A protein surface that mixes charged side chains, small hydrophobic patches and exposed loop backbone poses a chemical problem: a binder must repay each polar group for the water it displaces. Bacterial indole-3-glycerol phosphate synthase presented such a site to a 63-residue helical minibinder.

Target sequence: MILEKIVSLKRKKVEIEKSIISIENLQKRIRDLDTRDFKGAIGKNKKLNIIGEVKKASPSKGVIREDFDPISIGRIYEKNQINAISVLTEENFFLGKDEYLSLIKKETKIPILRKDFIIDSYQIYQSKELGADAILLIGALLTKRELIEFQKIAKDINLQCLVEVHNLEELGKVLETGTEIIGINNRNLKTFEVTIETTEKLIGYIPKDKVVISESGISNRKDMEYLKSIGLDGVLIGESFMKSKSIENKIKELRGE

Starting binder: SKRLSRLLRDYLEAMKAAFDVEIAELEKNPKGNEIRLRVFRDRSREFATALARLSKIEAADAQ

Predicted structure:
Amino acid sequence: MILEKIVSLKRKKVEIEKSIISIENLQKRIRDLDTRDFKGAIGKNKKLNIIGEVKKASPSKGVIREDFDPISIGRIYEKNQINAISVLTEENFFLGKDEYLSLIKKETKIPILRKDFIIDSYQIYQSKELGADAILLIGALLTKRELIEFQKIAKDINLQCLVEVHNLEELGKVLETGTEIIGINNRNLKTFEVTIETTEKLIGYIPKDKVVISESGISNRKDMEYLKSIGLDGVLIGESFMKSKSIENKIKELRGE
Amino acid sequence: SKRLSRLLRDYLEAMKAAFDVEIAELEKNPKGNEIRLRVFRDRSREFATALARLSKIEAADAQ
Repeated sequence: MILEKIVSLKRKKVEIEKSIISIENLQKRIRDLDTRDFKGAIGKNKKLNIIGEVKKASPSKGVIREDFDPISIGRIYEKNQINAISVLTEENFFLGKDEYLSLIKKETKIPILRKDFIIDSYQIYQSKELGADAILLIGALLTKRELIEFQKIAKDINLQCLVEVHNLEELGKVLETGTEIIGINNRNLKTFEVTIETTEKLIGYIPKDKVVISESGISNRKDMEYLKSIGLDGVLIGESFMKSKSIENKIKELRGE
Repeated sequence: SKRLSRLLRDYLEAMKAAFDVEIAELEKNPKGNEIRLRVFRDRSREFATALARLSKIEAADAQ
């Protein structure tokens, strides 16, 4: 399964990174870094908030956007009032780079989520050093103990977490860990099949004080209207924007403008 | 260092093997997978090139 390969390879990469920059040196580098309020940007209001994703490729699609300029994409998102930016940093299957996140952070003022596969606490400190305001934690990959530990580490250094779930079992585990922001991923990690019905099935089980984001499979205005009607706080959209000739026009389409 | 070289070799070999397995699976049903196959083949080739370069560095350090 591709997810297991990504995780196994990430463990090896993290060992290399630790040998270059120690966790003690990372902690020194991040001491004075500020963060933007990711939860506030995508949280409870009367609008359906949008997290715009910066993604060149995926394991299921290959290259999604050939003409890929992450700084330009980030500026377009900000100019068009996207609420936060999600940046892929996984190099091998998503063709992301840590540098893309840091450059976008420098060139925009809205909060930035690091989209990667966090399986070691080192990566949490690294995420702050890169300029992330929030990190992705994947409920399918992490035990309840790891979710509690990683969220505590993130909180201690003023990072917020979006914790991703795919089904009721994962949601049940995640809800026991004090999670504040839940991402419902409509893509099955094993089959890559996508259905917005996953969000419908899970949202009723989530306490109202949680921020709830729907991910994957959101491509048109009808999807946006439906997701708003069932009480979501926001959406995370990547492929629909990355495939568009004009990201600005796609944003307007999704908002009904 | 010798430790960094071993970690890097282990990583590069694991990466190439992972992509080679995916390539083999996609080649069983190549229609509809042309873009993924191209990307994965390019990645495997890049890792093979990196491994060859690392081997030259390791040989130089052994002297």

Each design made replacements in the parent sequence, meaning the best binder so far. All structures and binding effects were computed and would need experimental confirmation.

## Design 1: p.Leu7Val and p.Tyr11Glu

In binder helix 1, Leu7 lay against target Glu15 and Ile16, while Tyr11 touched target Leu9, Lys12, Lys13 and Ile16 and hydrogen-bonded to Asn92. With both replaced, predicted binding suffered greatly. No reliable bound arrangement emerged. Shortening the leucine or adding negative charge over a hydrophobic patch could have been responsible.

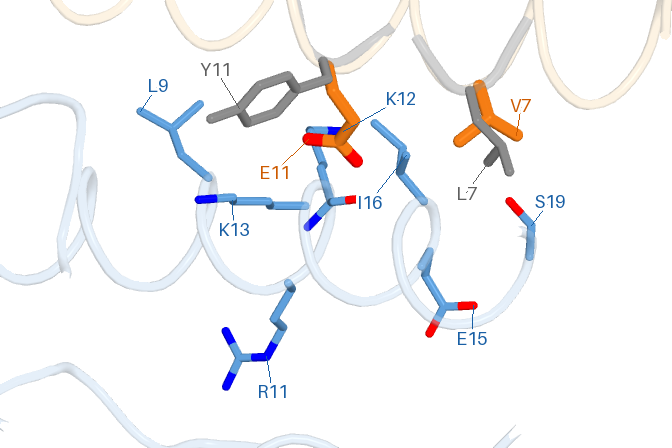
Replacements p.Tyr11Glu and p.Leu7Val are laid onto the parent's pose, with old side chains gray, new ones orange, and target residues, including Lys12, Glu15 and Ile16, blue. Here and below, any dashes link polar atoms that lie close in one sampled model; a bond that most other predictions lack is treated as absent in the text.

## Design 2: p.Phe19Trp and p.Ile35Tyr

Binder Phe19, in helix 1, rested on target Asn92 and Phe93, and Ile35, in helix 2, on target Gly62. The computed verdict on enlarging both was a severely impaired binder. It could not be placed with confidence. Either larger ring may have crowded the target's loops.

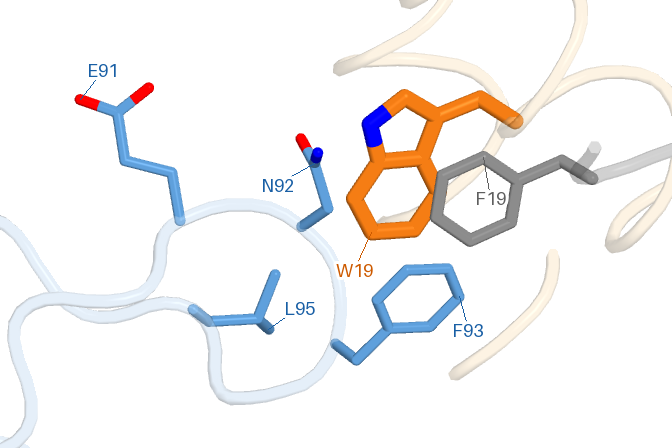
Replacement p.Phe19Trp is shown with target Glu91, Asn92, Phe93 and Leu95.

## Design 3: p.Arg36Gly

Arg36, in binder helix 2, hydrogen-bonded to the backbone of target Pro59 and leaned on Ser60 and Lys61. Taken alone, the glycine variant was predicted to bind about as tightly as the parent sequence, which was kept.

Gly36 only grazed target Val63. Elsewhere, the binder lost packing against target Leu9 and a hydrogen bond to Asn92, but its Arg3 gained a salt bridge to target Glu15, and new packing reached target Phe93 and Leu95. These shifts may have cancelled out.

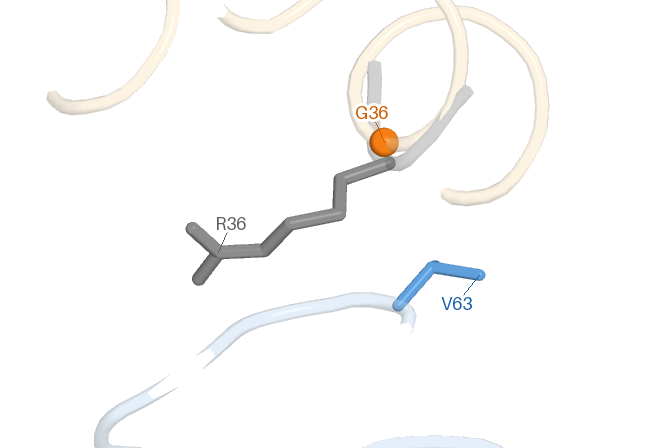
Replacement p.Arg36Gly appears beside target Val63, with the old binder laid onto the new pose.

## Design 4: p.Tyr11Phe and p.Phe40Tyr

This design removed the hydroxyl from binder Tyr11, a hydrogen-bond partner of target Asn92, and added one to Phe40 in helix 2, which brushed target Pro59 and Phe93. The binder was now expected to bind less readily. With no dependable model of the complex, neither hydroxyl change could be singled out.

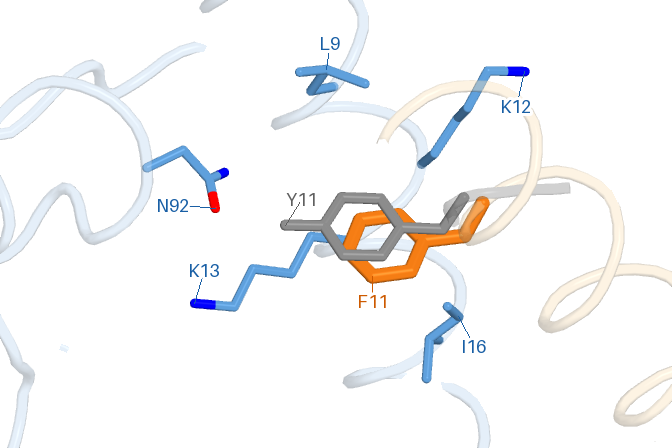
Replacement p.Tyr11Phe is shown with target Leu9, Lys12, Lys13, Ile16 and Asn92.

## Design 5: p.Glu22Asp and p.Arg43Pro

Glu22, in binder helix 1, touched target Ile2 and formed a salt bridge with Lys5. Arg43, in helix 2, hydrogen-bonded to target Asn92 and met Leu95. Modeling suggested that the replacements greatly loosened binding, and it left the geometry unresolved. Proline lacks the amide hydrogen that a helix needs, and aspartate has less reach than glutamate, so either could have contributed.

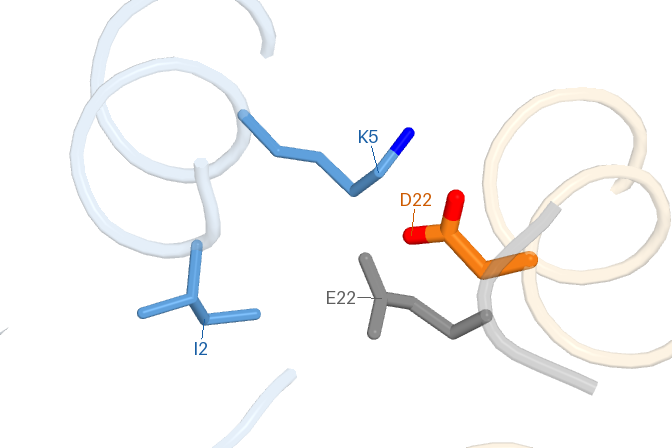
Replacement p.Glu22Asp appears with target Ile2 and Lys5.

## Design 6: p.Arg3Met and p.Ala14Leu

In binder helix 1, Arg3 skimmed target Ser19 and Ala14 sat against target Lys12. With this pair of replacements, predicted binding suffered heavily. No trustworthy placement was found. Leucine may have been too bulky for the alanine's space, although losing the arginine could also have mattered.

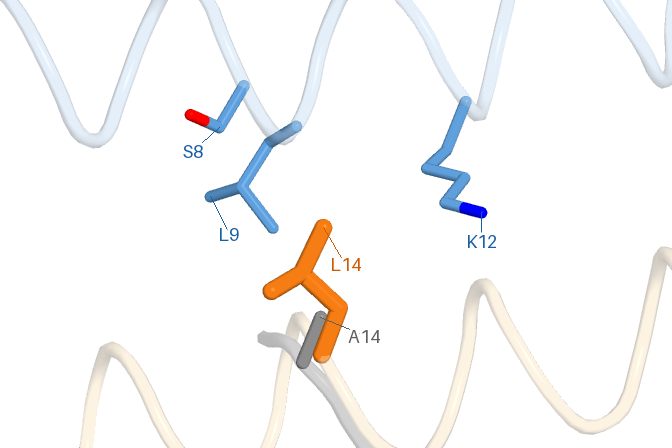
Replacement p.Ala14Leu is shown with target Ser8, Leu9 and Lys12.

## Design 7: p.Phe19Ile and p.Glu22Val

Binder Phe19 contacted target Asn92 and Phe93, while binder Glu22 paired with the charge of target Lys5. The predicted verdict was a much weaker binder, whose position remained uncertain. Plausible causes included the missing ring, the missing charge and two β-branched residues, which suit helices relatively poorly.

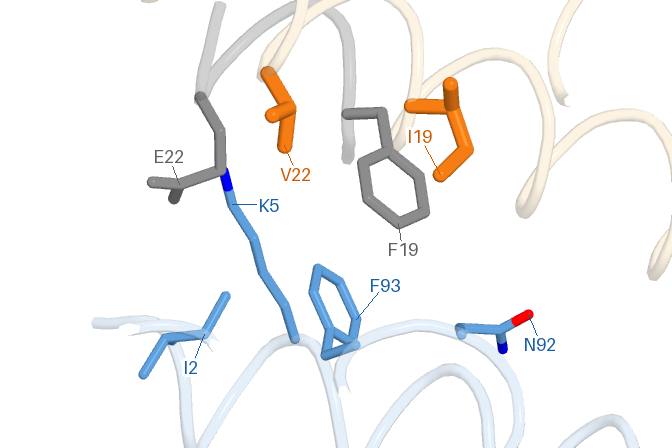
Replacements p.Glu22Val and p.Phe19Ile appear with target Ile2, Lys5, Asn92 and Phe93.

## Design 8: p.Ile35Asn

Binder Ile35 offered only a hydrocarbon side chain to the target loop at Gly62. On its own, the asparagine variant was predicted to bind far more tightly, and it became the parent sequence.

Asn35 kept that contact and hydrogen-bonded to the backbone of target Lys61 and Val63, while binder Ala18 settled against target Lys5. The amide probably helped by satisfying exposed backbone groups, which isoleucine's side chain could not do.

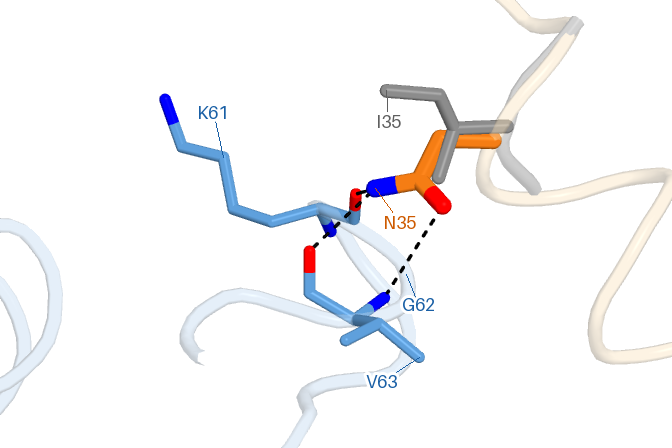
Replacement p.Ile35Asn is shown with target Lys61, Gly62 and Val63.

## Design 9: p.Leu4Ser and p.Ala18His

In binder helix 1, Leu4 lightly touched target Ile16 and Ser19, and Ala18 met target Lys5. After replacement, the binder was expected to bind far less readily.

Ser4 still grazed target Ser19, and His18 reached target Lys5, Leu9 and Phe93. However, binder Val21 and Glu22 lost their packing against target Lys5, and Glu22 also left target Ile2. Histidine may have wedged the helices apart, though its effect was not separated from the serine's.

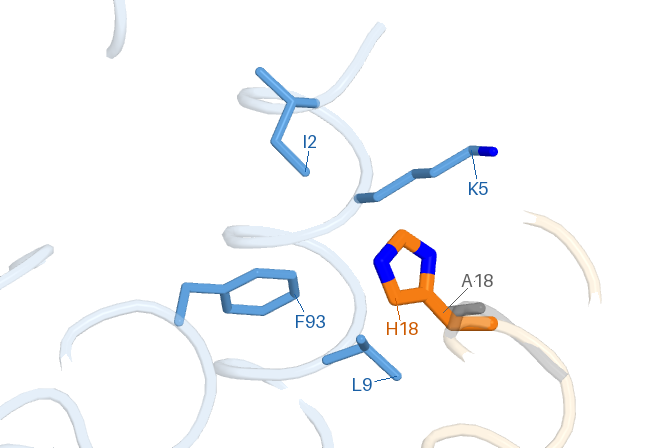
Replacement p.Ala18His appears with target Ile2, Lys5, Leu9 and Phe93.

## Design 10: p.Tyr11Gln

Binder Tyr11 spanned the target helix from Leu9 to Ile16 and hydrogen-bonded to Asn92. The modeled complex suggested essentially unchanged binding, so the parent sequence stayed. Gln11 retained only target Ile16, while binder Arg43 gained a hydrogen bond to the backbone of target Glu91 and packing against Leu95. Those gains may have compensated for the ring.

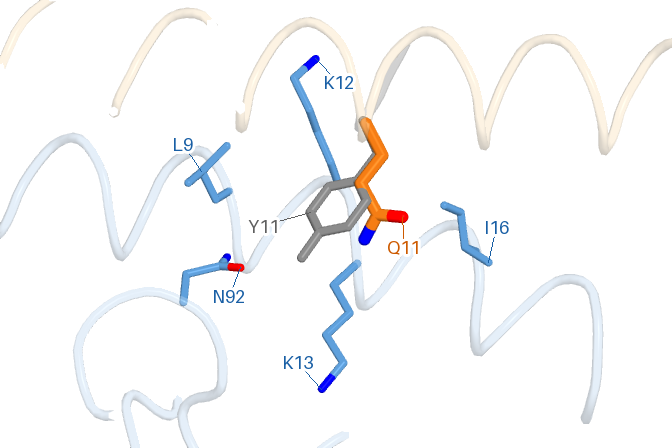
Replacement p.Tyr11Gln is shown with target Leu9, Lys12, Lys13, Ile16 and Asn92.

## Design 11: p.Asp10Phe

Asp10, in binder helix 1, lay against target Lys12 and formed a salt bridge with it. With phenylalanine there, predicted binding suffered. The ring still touched the lysine, suggesting that packing could not make up for the lost charge pairing.

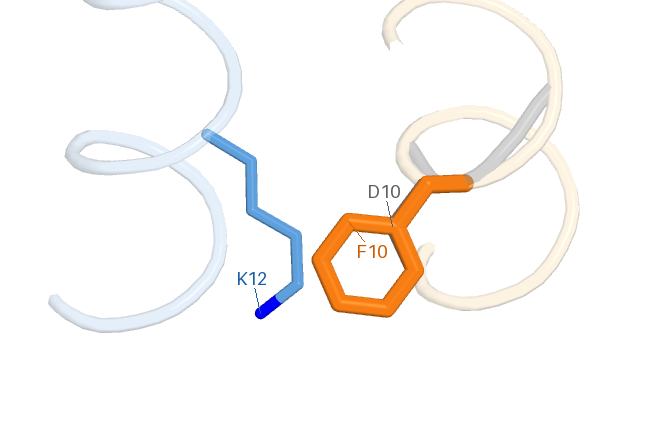
Replacement p.Asp10Phe appears beside target Lys12.

## Design 12: p.Phe47Glu

Phe47, in binder helix 2, made only glancing contact with target Asn92. The computed verdict was an improved binder, which became the parent sequence. Glu47 had no lasting target contact, but binder Arg43 gained hydrogen bonds to the backbone of target Glu91 and Asn92. The glutamate may have acted indirectly, orienting that arginine from one helical turn away.

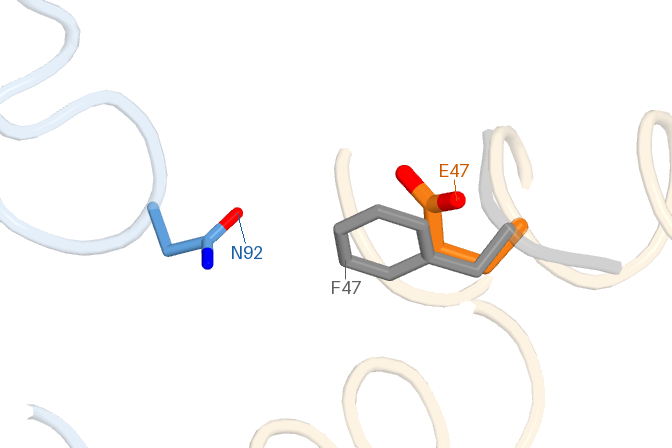
Replacement p.Phe47Glu is shown with target Asn92.

## Design 13: p.Leu8Phe and p.Arg38Tyr

Binder Leu8, in helix 1, brushed target Ile16, and Arg38, in helix 2, formed a salt bridge with target Glu66. The double variant was predicted to bind about as tightly as the parent sequence and was not carried forward.

Phe8 remained marginal, Tyr38 found no consistent partner, and binder Leu7 lost contact with target Glu15. The salt bridge perhaps contributed little, as is common for ion pairs exposed to water.

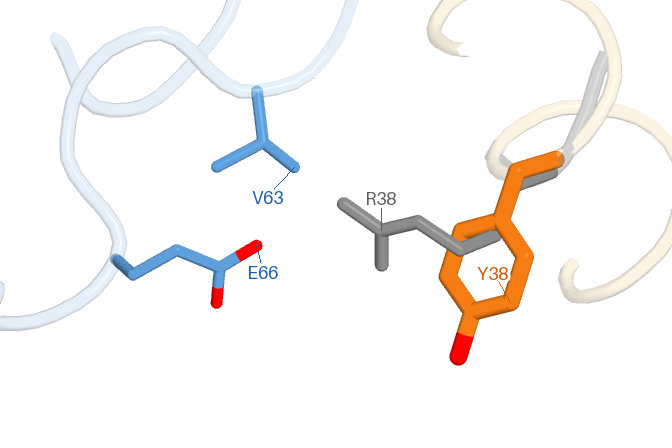
Replacement p.Arg38Tyr appears with target Val63 and Glu66.

## Design 14: p.Met15Gly and p.Glu47Phe

Met15, in binder helix 1, pressed against target Leu9 and Asn92, whereas binder Glu47 had no regular target partner. With both replaced, the binder was expected to bind more readily, and it became the parent sequence.

Gly15 scarcely reached target Leu9, the restored Phe47 grazed target Asn92, and binder Arg43 lost its bond to target Glu91. This sequence differed from design 8 only at position 15 yet surpassed its successor, which pointed to glycine as beneficial. The contacts did not explain why, although relief of crowding was possible.

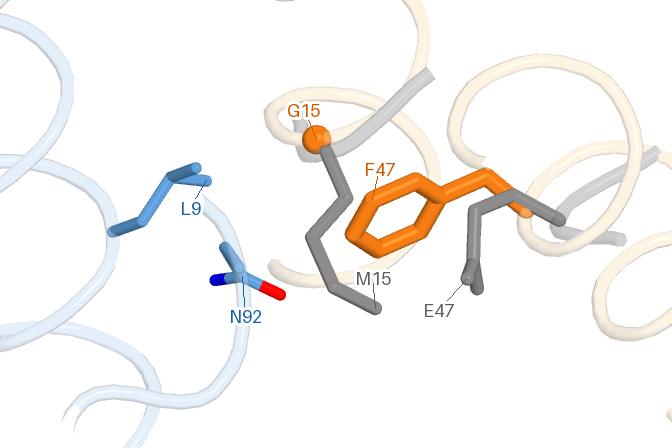
Replacements p.Met15Gly and p.Glu47Phe are shown with target Leu9 and Asn92.

## Design 15: p.Asn35Ser and p.Arg43Glu

Binder Asn35 hydrogen-bonded to the backbone of target Lys61 and Val63, and binder Arg43 engaged target Asn92 and Leu95. The modeled complex suggested no real change in binding, and the parent sequence was retained. Ser35 kept the bond to target Val63, and Glu43 still lay against target Leu95. These contacts may have sufficed, or the replacements may have offset each other.

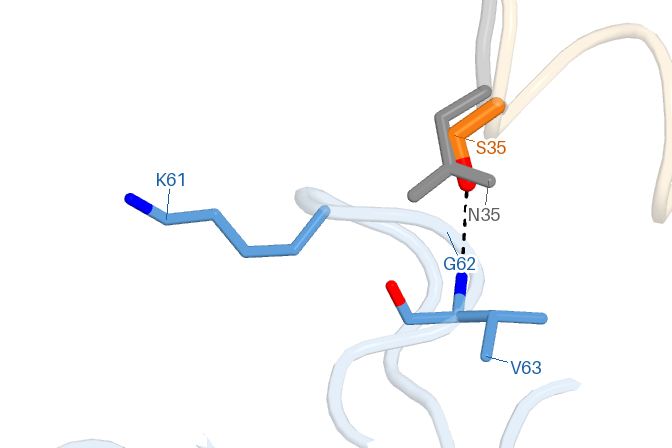
Replacement p.Asn35Ser appears with target Lys61, Gly62 and Val63.

## What the predictions favored

Design 14 was the best overall. It carried p.Met15Gly and p.Ile35Asn and was predicted to bind far better than the start, with a confidently modeled interface.

Final binder: SKRLSRLLRDYLEAGKAAFDVEIAELEKNPKGNENRLRVFRDRSREFATALARLSKIEAADAQ

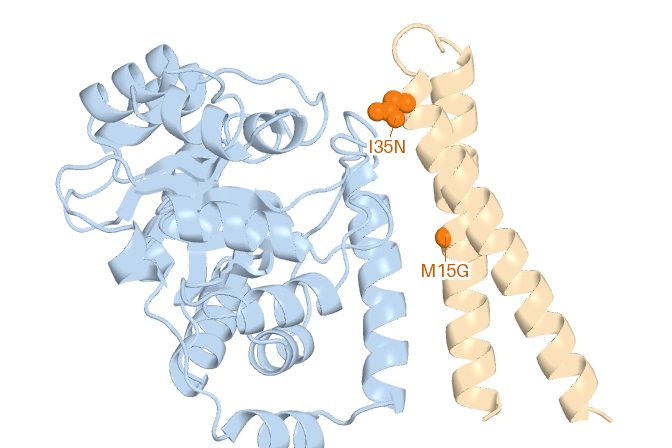
The final complex shows the target in pale blue and the binder in pale orange, with side chains that differ from the start as orange spheres.

In binder helix 1, the predictions favored acidic Asp10 and Glu22 opposite target Lys12 and Lys5, hydrophobic Leu7 against target Ile16, and aromatic Phe19 against target Phe93. Small residues suited positions 14, 15 and 18, while position 11 accepted tyrosine or glutamine.

In helix 2, the clearest preference was for a small polar residue at position 35, able to hydrogen-bond to the target's loop backbone. Binder Val39 and Phe40 added nonpolar contacts, while the arginines at 36, 38 and 43 touched the target but appeared replaceable.

The predictions argued against giving up the charge at binder position 10. Less certainly, because the evidence came from paired replacements, they also disfavored bulk at 14, 18 or 35, shorter side chains at 7 or 22, exchanging Phe19, and proline within a helix.